Biochemist: The target is a universal stress protein from Planctomycetaceae.

Target sequence: MRSRYHHLLLPLDFSPKNRWAVDVALEIARTNEAKVTLLHVVESMGALQRDAEIGKFLDDCATRAGQELERFSRLFEDAGVTADYKVSEGKRAPEIVRFASEHGVDLIVMSSHPVDLQDAVHSLVTVSYQVGVGAACSVFLVKQPVVD

Starting binder: GREELIRRLEEIIDLAPSQVIILIQFYNILKSSGEFEKEANRQKLARFAEKFPRILVQEIEEYEREVEEYLAQ

Predicted complex (target, then binder):
Amino acid sequence: MRSRYHHLLLPLDFSPKNRWAVDVALEIARTNEAKVTLLHVVESMGALQRDAEIGKFLDDCATRAGQELERFSRLFEDAGVTADYKVSEGKRAPEIVRFASEHGVDLIVMSSHPVDLQDAVHSLVTVSYQVGVGAACSVFLVKQPVVD
Amino acid sequence: GREELIRRLEEIIDLAPSQVIILIQFYNILKSSGEFEKEANRQKLARFAEKFPRILVQEIEEYEREVEEYLAQ
């Protein structure tokens, strides 16, 4: 078995779509004997984060996200894949790209939905599109099959 | 219902204001951990939404309806 990837990044938003990306990341990492970092980016509120109640809410979000990432990392470890996790704060695509660059990530695995070419504005602003354009490493976009 | 509405909003969340994104993030975390049905957690979500009146859960439903109309032709 030839190892092509050594460090995968798996951004998670804990939506149901993440199941597809988790499964794909697990398969690629296991096959390549790569480690996986699970990343959640808590959305930035900018200046509004100075409000004490908003700040506490965002801290609670980050704490709970870390707990969920830890639970997901156990799924990887139980399957024999080395995993760690990180909670960041900021804008989702820039933070994903920054993390990948700074930590030697060589594959980003992300959930995505089918692109609607008639709605180019939505396509251009999606997190997965922005990561695909901005990242220096390969990006694997996991799409859900169309279900009837 | 409400769960289907949230799911559809997640398909377009990247265009939403940050406060809507954060509400959906918290909702998804709670659902993933099995904690959404706890009254204290729902009240915490509602209190955050009241801090930003136009991001109430009802506004999320209205926002999704508007986007569905936009996408449906």

Structural biologist: Every structure and every verdict on binding here comes from computation, and none from measurement.

Biochemist: What happens with E10K, in the binder's first helix?

Structural biologist: Predicted affinity falls. Binder E10 only grazes target S15, P16 and K17, and the lysine finds no lasting partner. A positive charge may be less welcome near K17. Elsewhere, binder D14 loses its salt bridge to target R92 and its contacts with T126 and V127, though the cause of the drop is uncertain. The starting design remains the parent sequence.

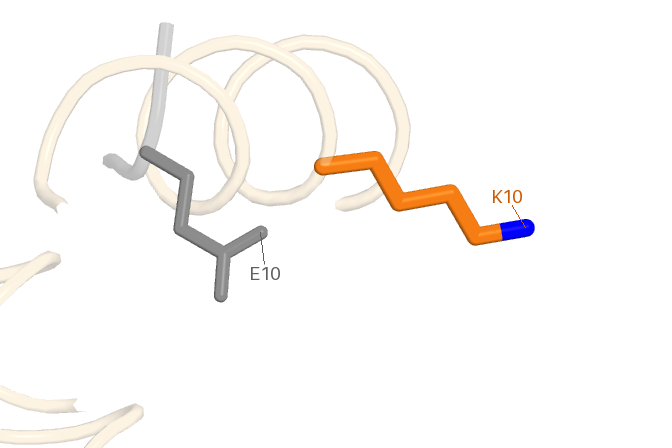
E10K, with the old binder overlaid on the new pose and no target residue near enough to draw, in a scheme of gray for the old side chain, orange for the new and blue for target residues. In every panel, a dashed line is a polar contact in that particular model; the discussion ignores those that don't recur across predictions.

Biochemist: And Q19M, further along that helix?

Structural biologist: This mutant is expected to be a stronger binder, and it becomes the parent sequence. Both side chains lie against target M45, but methionine replaces a polar amide with a greasy thioether, which probably suits that nonpolar neighbor better. Binder L15 also gains contact with target L48, while binder R47 and F48 reach target E53. Binder D14 loses the same contacts as with E10K, so they appear dispensable.

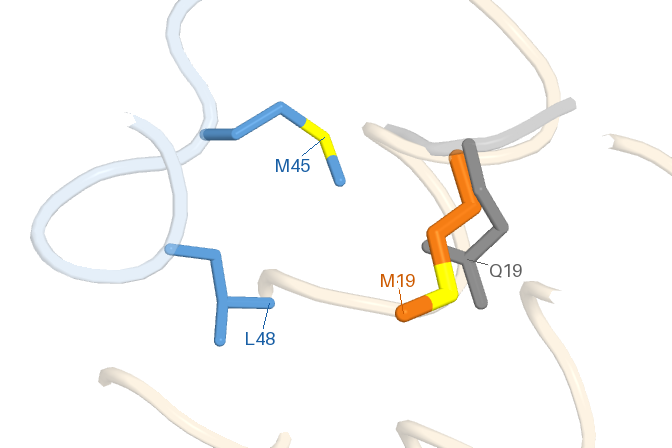
Q19M with target M45 and L48.

Biochemist: What does F48M do in the second helix?

Structural biologist: Predicted affinity holds level. The binder's phenylalanine rests against target E53, I54 and F57. Methionine keeps E53 and F57 but lets go of I54. Nearby, binder F52 loses target F57, and binder K51 gains a salt bridge to target D51. A flexible nonpolar chain seems an adequate substitute for the ring, but the parent sequence keeps F48.

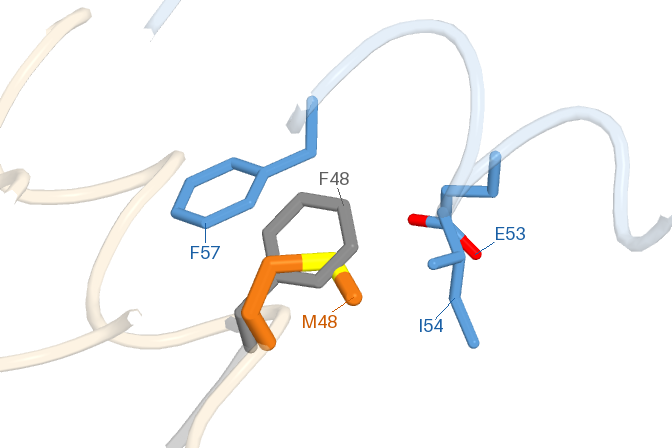
F48M with target E53, I54 and F57.

Biochemist: How about K51R, a turn further on?

Structural biologist: It is expected to bind about as well as the parent sequence, so K51 stays. The binder's lysine forms a salt bridge with target E53, and arginine's broader charged group reaches both E53 and D51. Meanwhile binder I55 slips off target I54. Either cation suits this acidic patch, and an added salt bridge may be worth little where water competes for the charges.

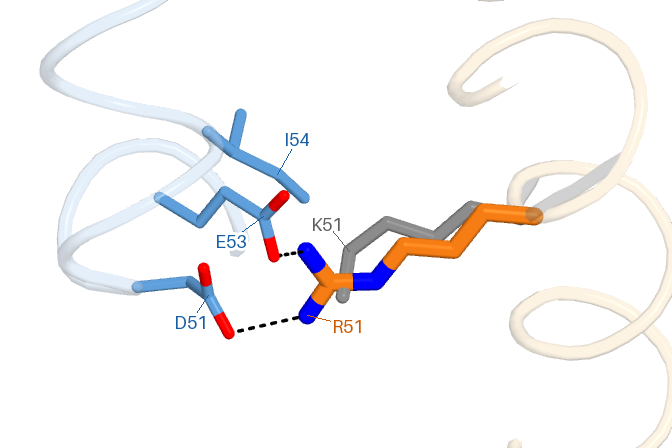
K51R with target D51, E53 and I54.

Biochemist: Back in the first helix, what comes of I29V?

Structural biologist: There is no real shift in predicted affinity, and the swap is left behind. Binder I29 nestles against target F14, R64 and A65. Valine, a carbon shorter, keeps F14 and R64 and touches E68 in place of A65. Both are branched and nonpolar, which probably explains the tolerance.

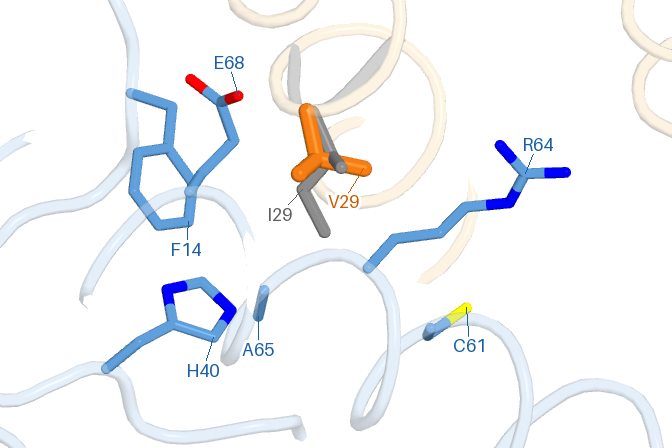
I29V among target F14, R64, A65 and E68.

Biochemist: What about I21N, which makes a nonpolar residue polar?

Structural biologist: The mutant is expected to be neither stronger nor weaker. Binder I21 lies against target E43 and R92, whereas asparagine touches only E43, and binder I55 loses target I54. The contact with R92 seems to contribute little. The parent sequence keeps isoleucine.

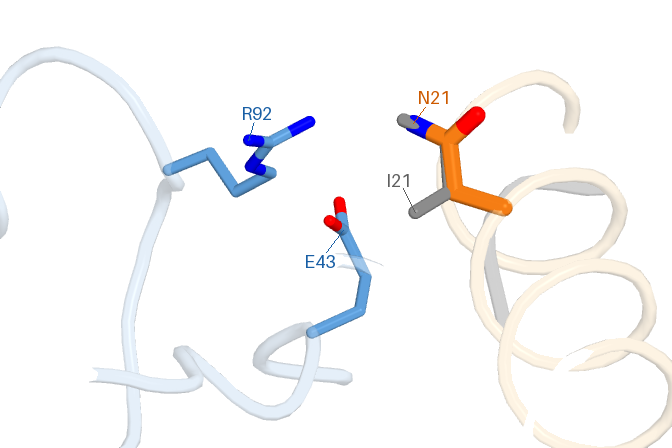
I21N with target E43 and R92.

Biochemist: And P17I, also in the first helix?

Structural biologist: Predicted affinity rises, so the parent sequence now carries P17I/Q19M. The contacts don't explain it: neither proline nor isoleucine holds on to the target, and binder E35 and I55 lose touch with target R64 and I54, respectively. Proline lacks the amide hydrogen needed for a helical hydrogen bond, so replacing it may steady the helix that presents binder S18, I21 and I22. That is only an inference.

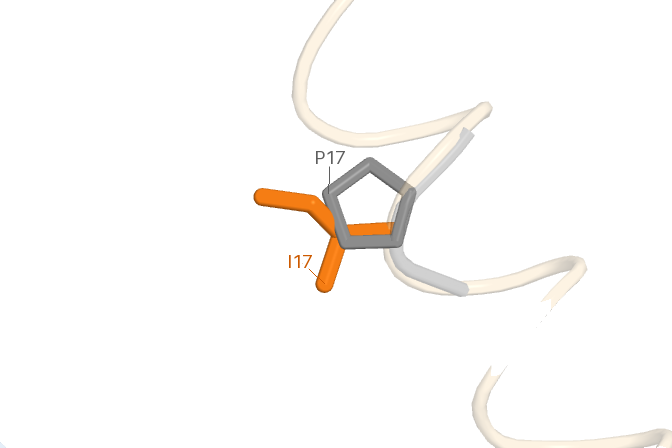
P17I, with no target residue close enough to be drawn.

Biochemist: What does R47N do in the second helix?

Structural biologist: It leaves predicted affinity essentially unchanged. Binder R47 forms a salt bridge with target E53, while the shorter, neutral asparagine has no lasting contact. Binder K51 also pairs with E53, which may make R47 redundant. The swap is not carried forward.

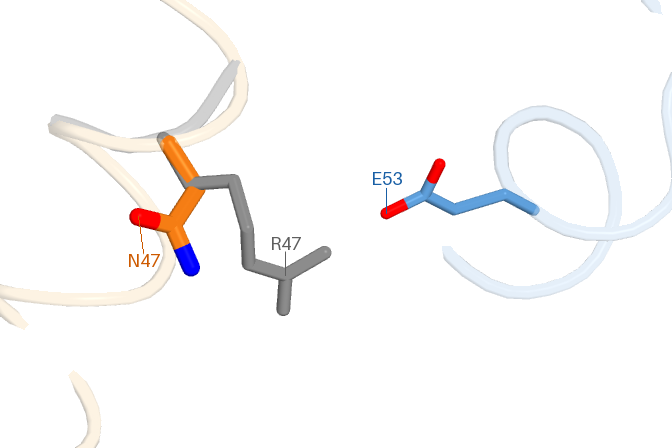
R47N with target E53.

Biochemist: How does the charge reversal D14K fare?

Structural biologist: This mutant is expected to match the parent sequence, which keeps D14. In that background the binder's aspartate merely brushes target K91, and lysine settles on nothing. With so little contact, the sign of the charge seems unimportant.

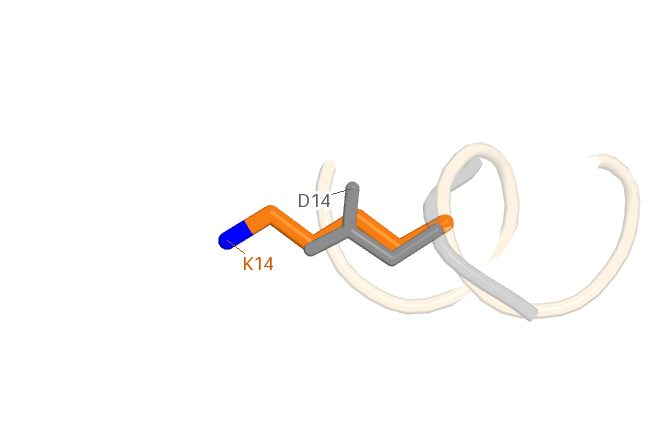
D14K, with no target residue near enough to appear.

Biochemist: What about I29V now that P17I is present?

Structural biologist: Again, predicted affinity hardly moves. Valine still meets target F14 and R64 and exchanges A65 for E68. This time binder N28 gains a hydrogen bond to the backbone of target D13, and binder E35 regains its salt bridge to R64. These bring no net predicted benefit, and I29 stays.

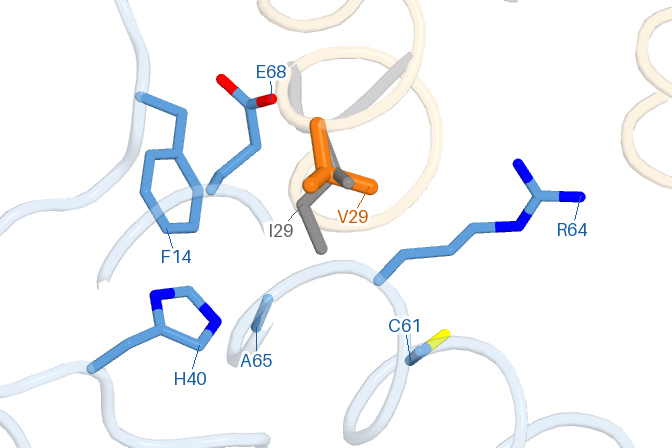
I29V in the P17I/Q19M background, with target F14, R64, A65 and E68.

Biochemist: And N28F, right next door?

Structural biologist: Binding is expected to be much the same. Binder N28 sits against the target loop at F14 and S15. Phenylalanine keeps those contacts and extends to P16, while binder S32 comes up against target F14. The loop evidently has room for a ring, but covering more of it earns nothing clear, so N28 is retained.

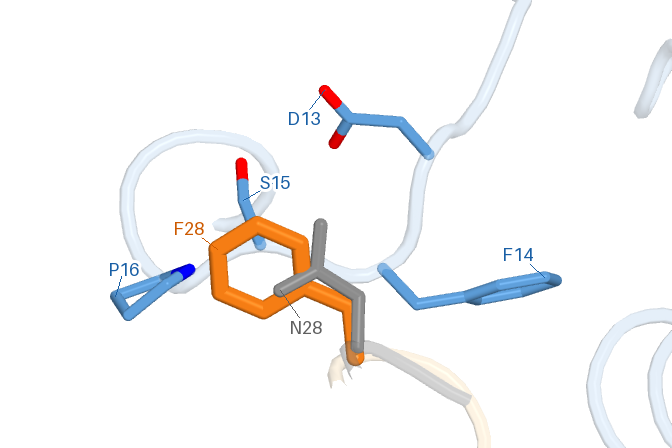
N28F beside target D13, F14, S15 and P16.

Biochemist: What happens with I29R?

Structural biologist: Predicted affinity falls sharply, and the swap is discarded. Where isoleucine fits against target F14, R64 and A65, arginine leaves F14 and A65 for F57 and a salt bridge with D60, ending up close to the like charge of R64. The whole binder shifts, and its S18 loses hydrogen bonds to target E43 and K91. Since valine is tolerated, the likely problem is a long, charged side chain at a site suited to a compact nonpolar one.

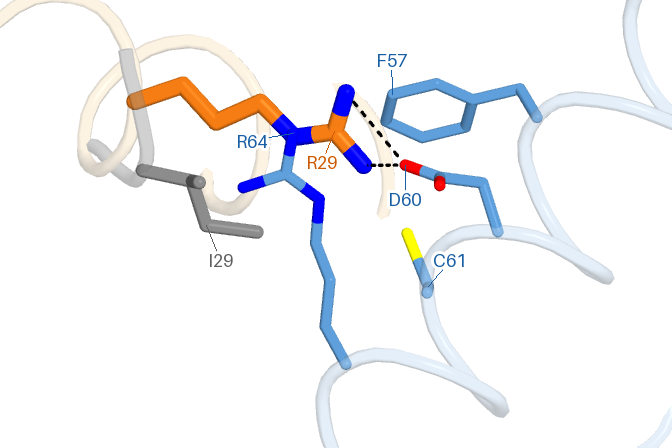
I29R with target F57, D60, C61 and R64, the old binder overlaid on the new pose.

Biochemist: How does R47K compare with the parent sequence?

Structural biologist: The two are about equal in predicted affinity, so R47 stays. Lysine preserves the salt bridge to target E53. Binder K51 lies less closely against E53, and binder E35 pairs with target R64. Taken with the asparagine result, this suggests position 47 is permissive.

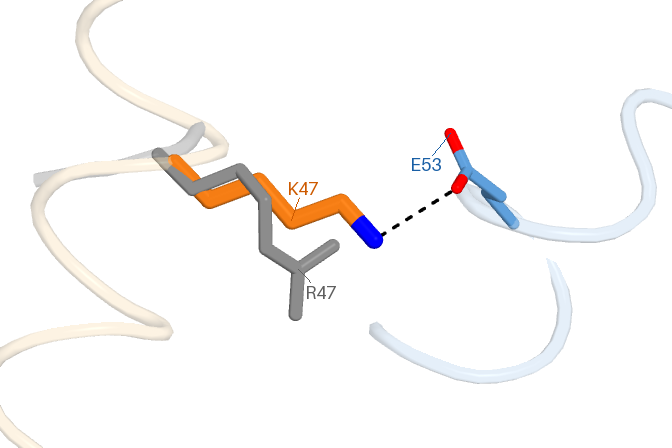
R47K with target E53.

Biochemist: What does I21R give?

Structural biologist: No appreciable change is predicted, and it isn't adopted. Like asparagine, arginine keeps the binder's contact with target E43 and gives up R92. It forms no salt bridge with E43 despite the opposite charge. Farther along the helix, binder S32 loses a hydrogen bond to target R71, apparently at little cost.

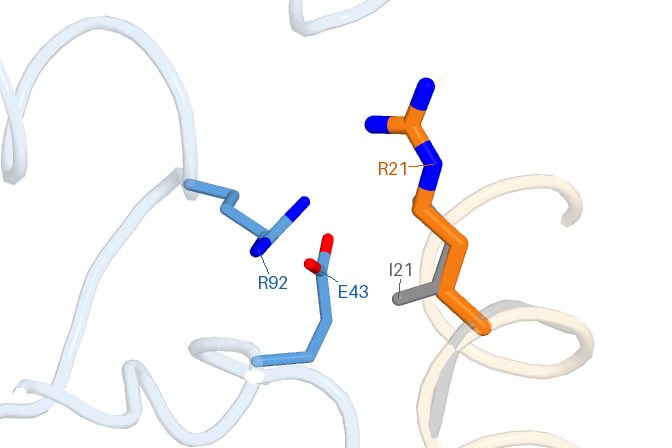
I21R with target E43 and R92.

Biochemist: And F48M with P17I in place?

Structural biologist: It too is expected to bind on a par with the parent sequence. As before, methionine holds target E53 and F57 but not I54, binder F52 loses target F57, and binder K51 pairs with target D51. Binder R47 also draws closer to E53. The ring looks replaceable in both backgrounds, though F48 remains.

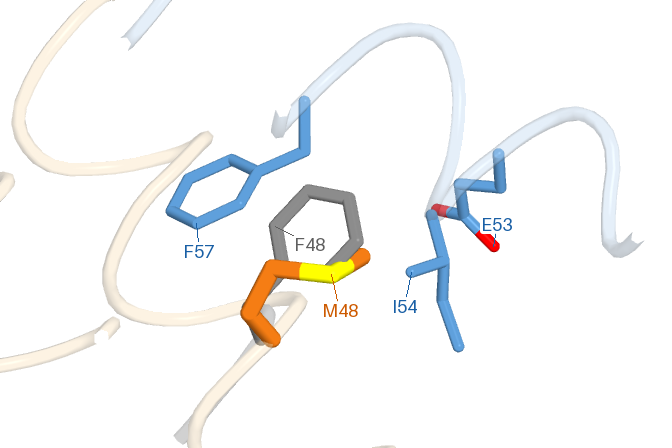
F48M in the P17I/Q19M background, with target E53, I54 and F57.

Biochemist: What about an acidic residue, with I21E?

Structural biologist: Predicted affinity stays where it is, and so does I21. Glutamate touches target E43, loses isoleucine's contact with R92 and forms no salt bridge there. Neutral, positive and negative replacements all behave alike, which suggests this binder position is exposed enough for polar groups to stay in water.

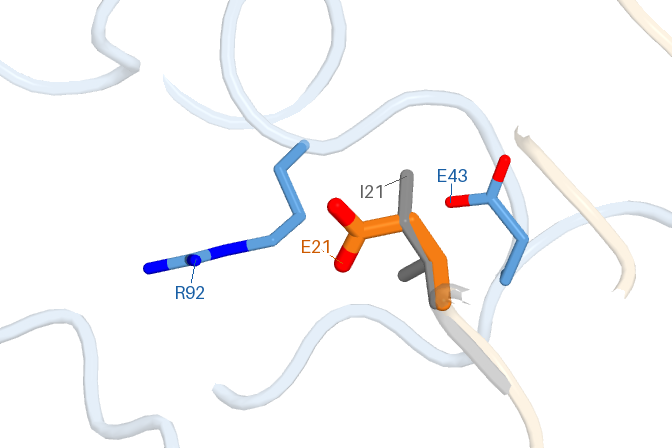
I21E with target E43 and R92.

Biochemist: How does the neighboring swap I22L turn out?

Structural biologist: The mutant is expected to be an equally good binder, and the parent sequence is unchanged. Binder I22 reaches target E43, F57, L58 and C61. Leucine keeps F57 and L58 and trades the others for M45. This largely hydrophobic site seems to accept either branching pattern at the same size.

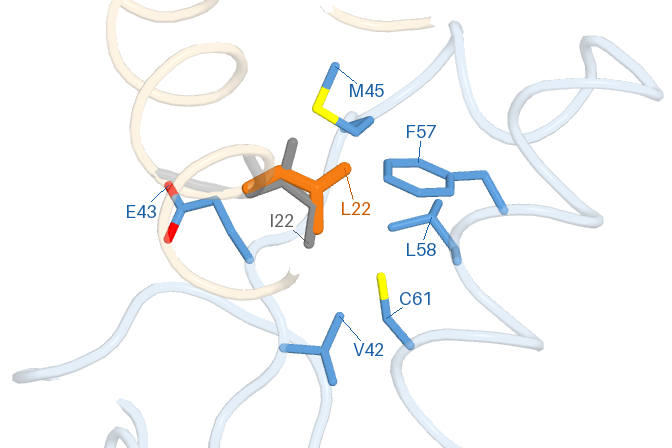
I22L among target E43, M45, F57, L58 and C61.

Biochemist: And S32L, toward the end of the first helix?

Structural biologist: Predicted affinity neither rises nor falls appreciably, so S32 is kept. The binder's serine hydrogen-bonds to target E68 and R71. Leucine gives up those bonds and leans on F14, E68 and F72. Binder S33 loses target E68, while binder N28 and E35 gain polar contacts with target D13 and R64, respectively. The new nonpolar contact may roughly offset the lost hydrogen bonds.

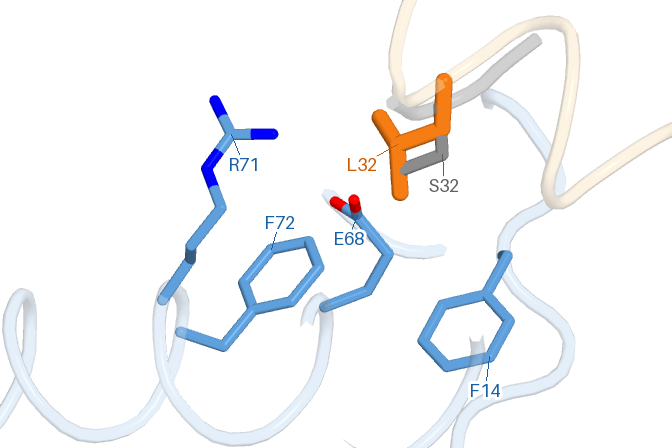
S32L with target F14, E68, R71 and F72.

Biochemist: Which design comes out best overall?

Structural biologist: The one carrying P17I/Q19M. It is expected to be a much stronger binder than the starting design, and its interface is predicted with confidence.

Final binder: GREELIRRLEEIIDLAISMVIILIQFYNILKSSGEFEKEANRQKLARFAEKFPRILVQEIEEYEREVEEYLAQ

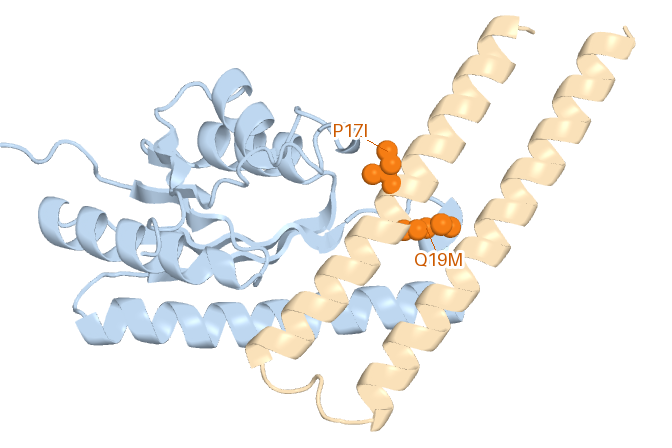
The whole final complex, with the target pale blue, the binder pale orange and the side chains that differ from the start as orange spheres.

Biochemist: So what does this target want from a binder?

Structural biologist: The predictions favor two helices covering its nonpolar surface. Binder I22, F26, F48 and F52 gather around target F57, while L15 and I55 cover target L48. Leucine serves at binder position 22 and methionine at 48. Position 29 needs a compact hydrophobic side chain, isoleucine or valine, against target F14 and R64. Methionine is favored over glutamine at 19, near target M45, and isoleucine over proline at 17, perhaps for the sake of the helix.

Polar contacts frame that core. Binder S18 hydrogen-bonds to target E43 and K91, Q25 to the backbone of V41 and E43, and N41 to R64, while binder K44 pairs with target D60. These positions are never swapped, so their importance is inferred from the structure alone. Either lysine or arginine at binder position 51 complements target E53.

Binder positions 14, 21, 28, 32 and 47 tolerate the swaps tried, and extra salt bridges are no guarantee of higher predicted affinity. The predictions argue against lysine at position 10 and, above all, against arginine at 29, where it sits beside target R64 and the binder shifts out of place.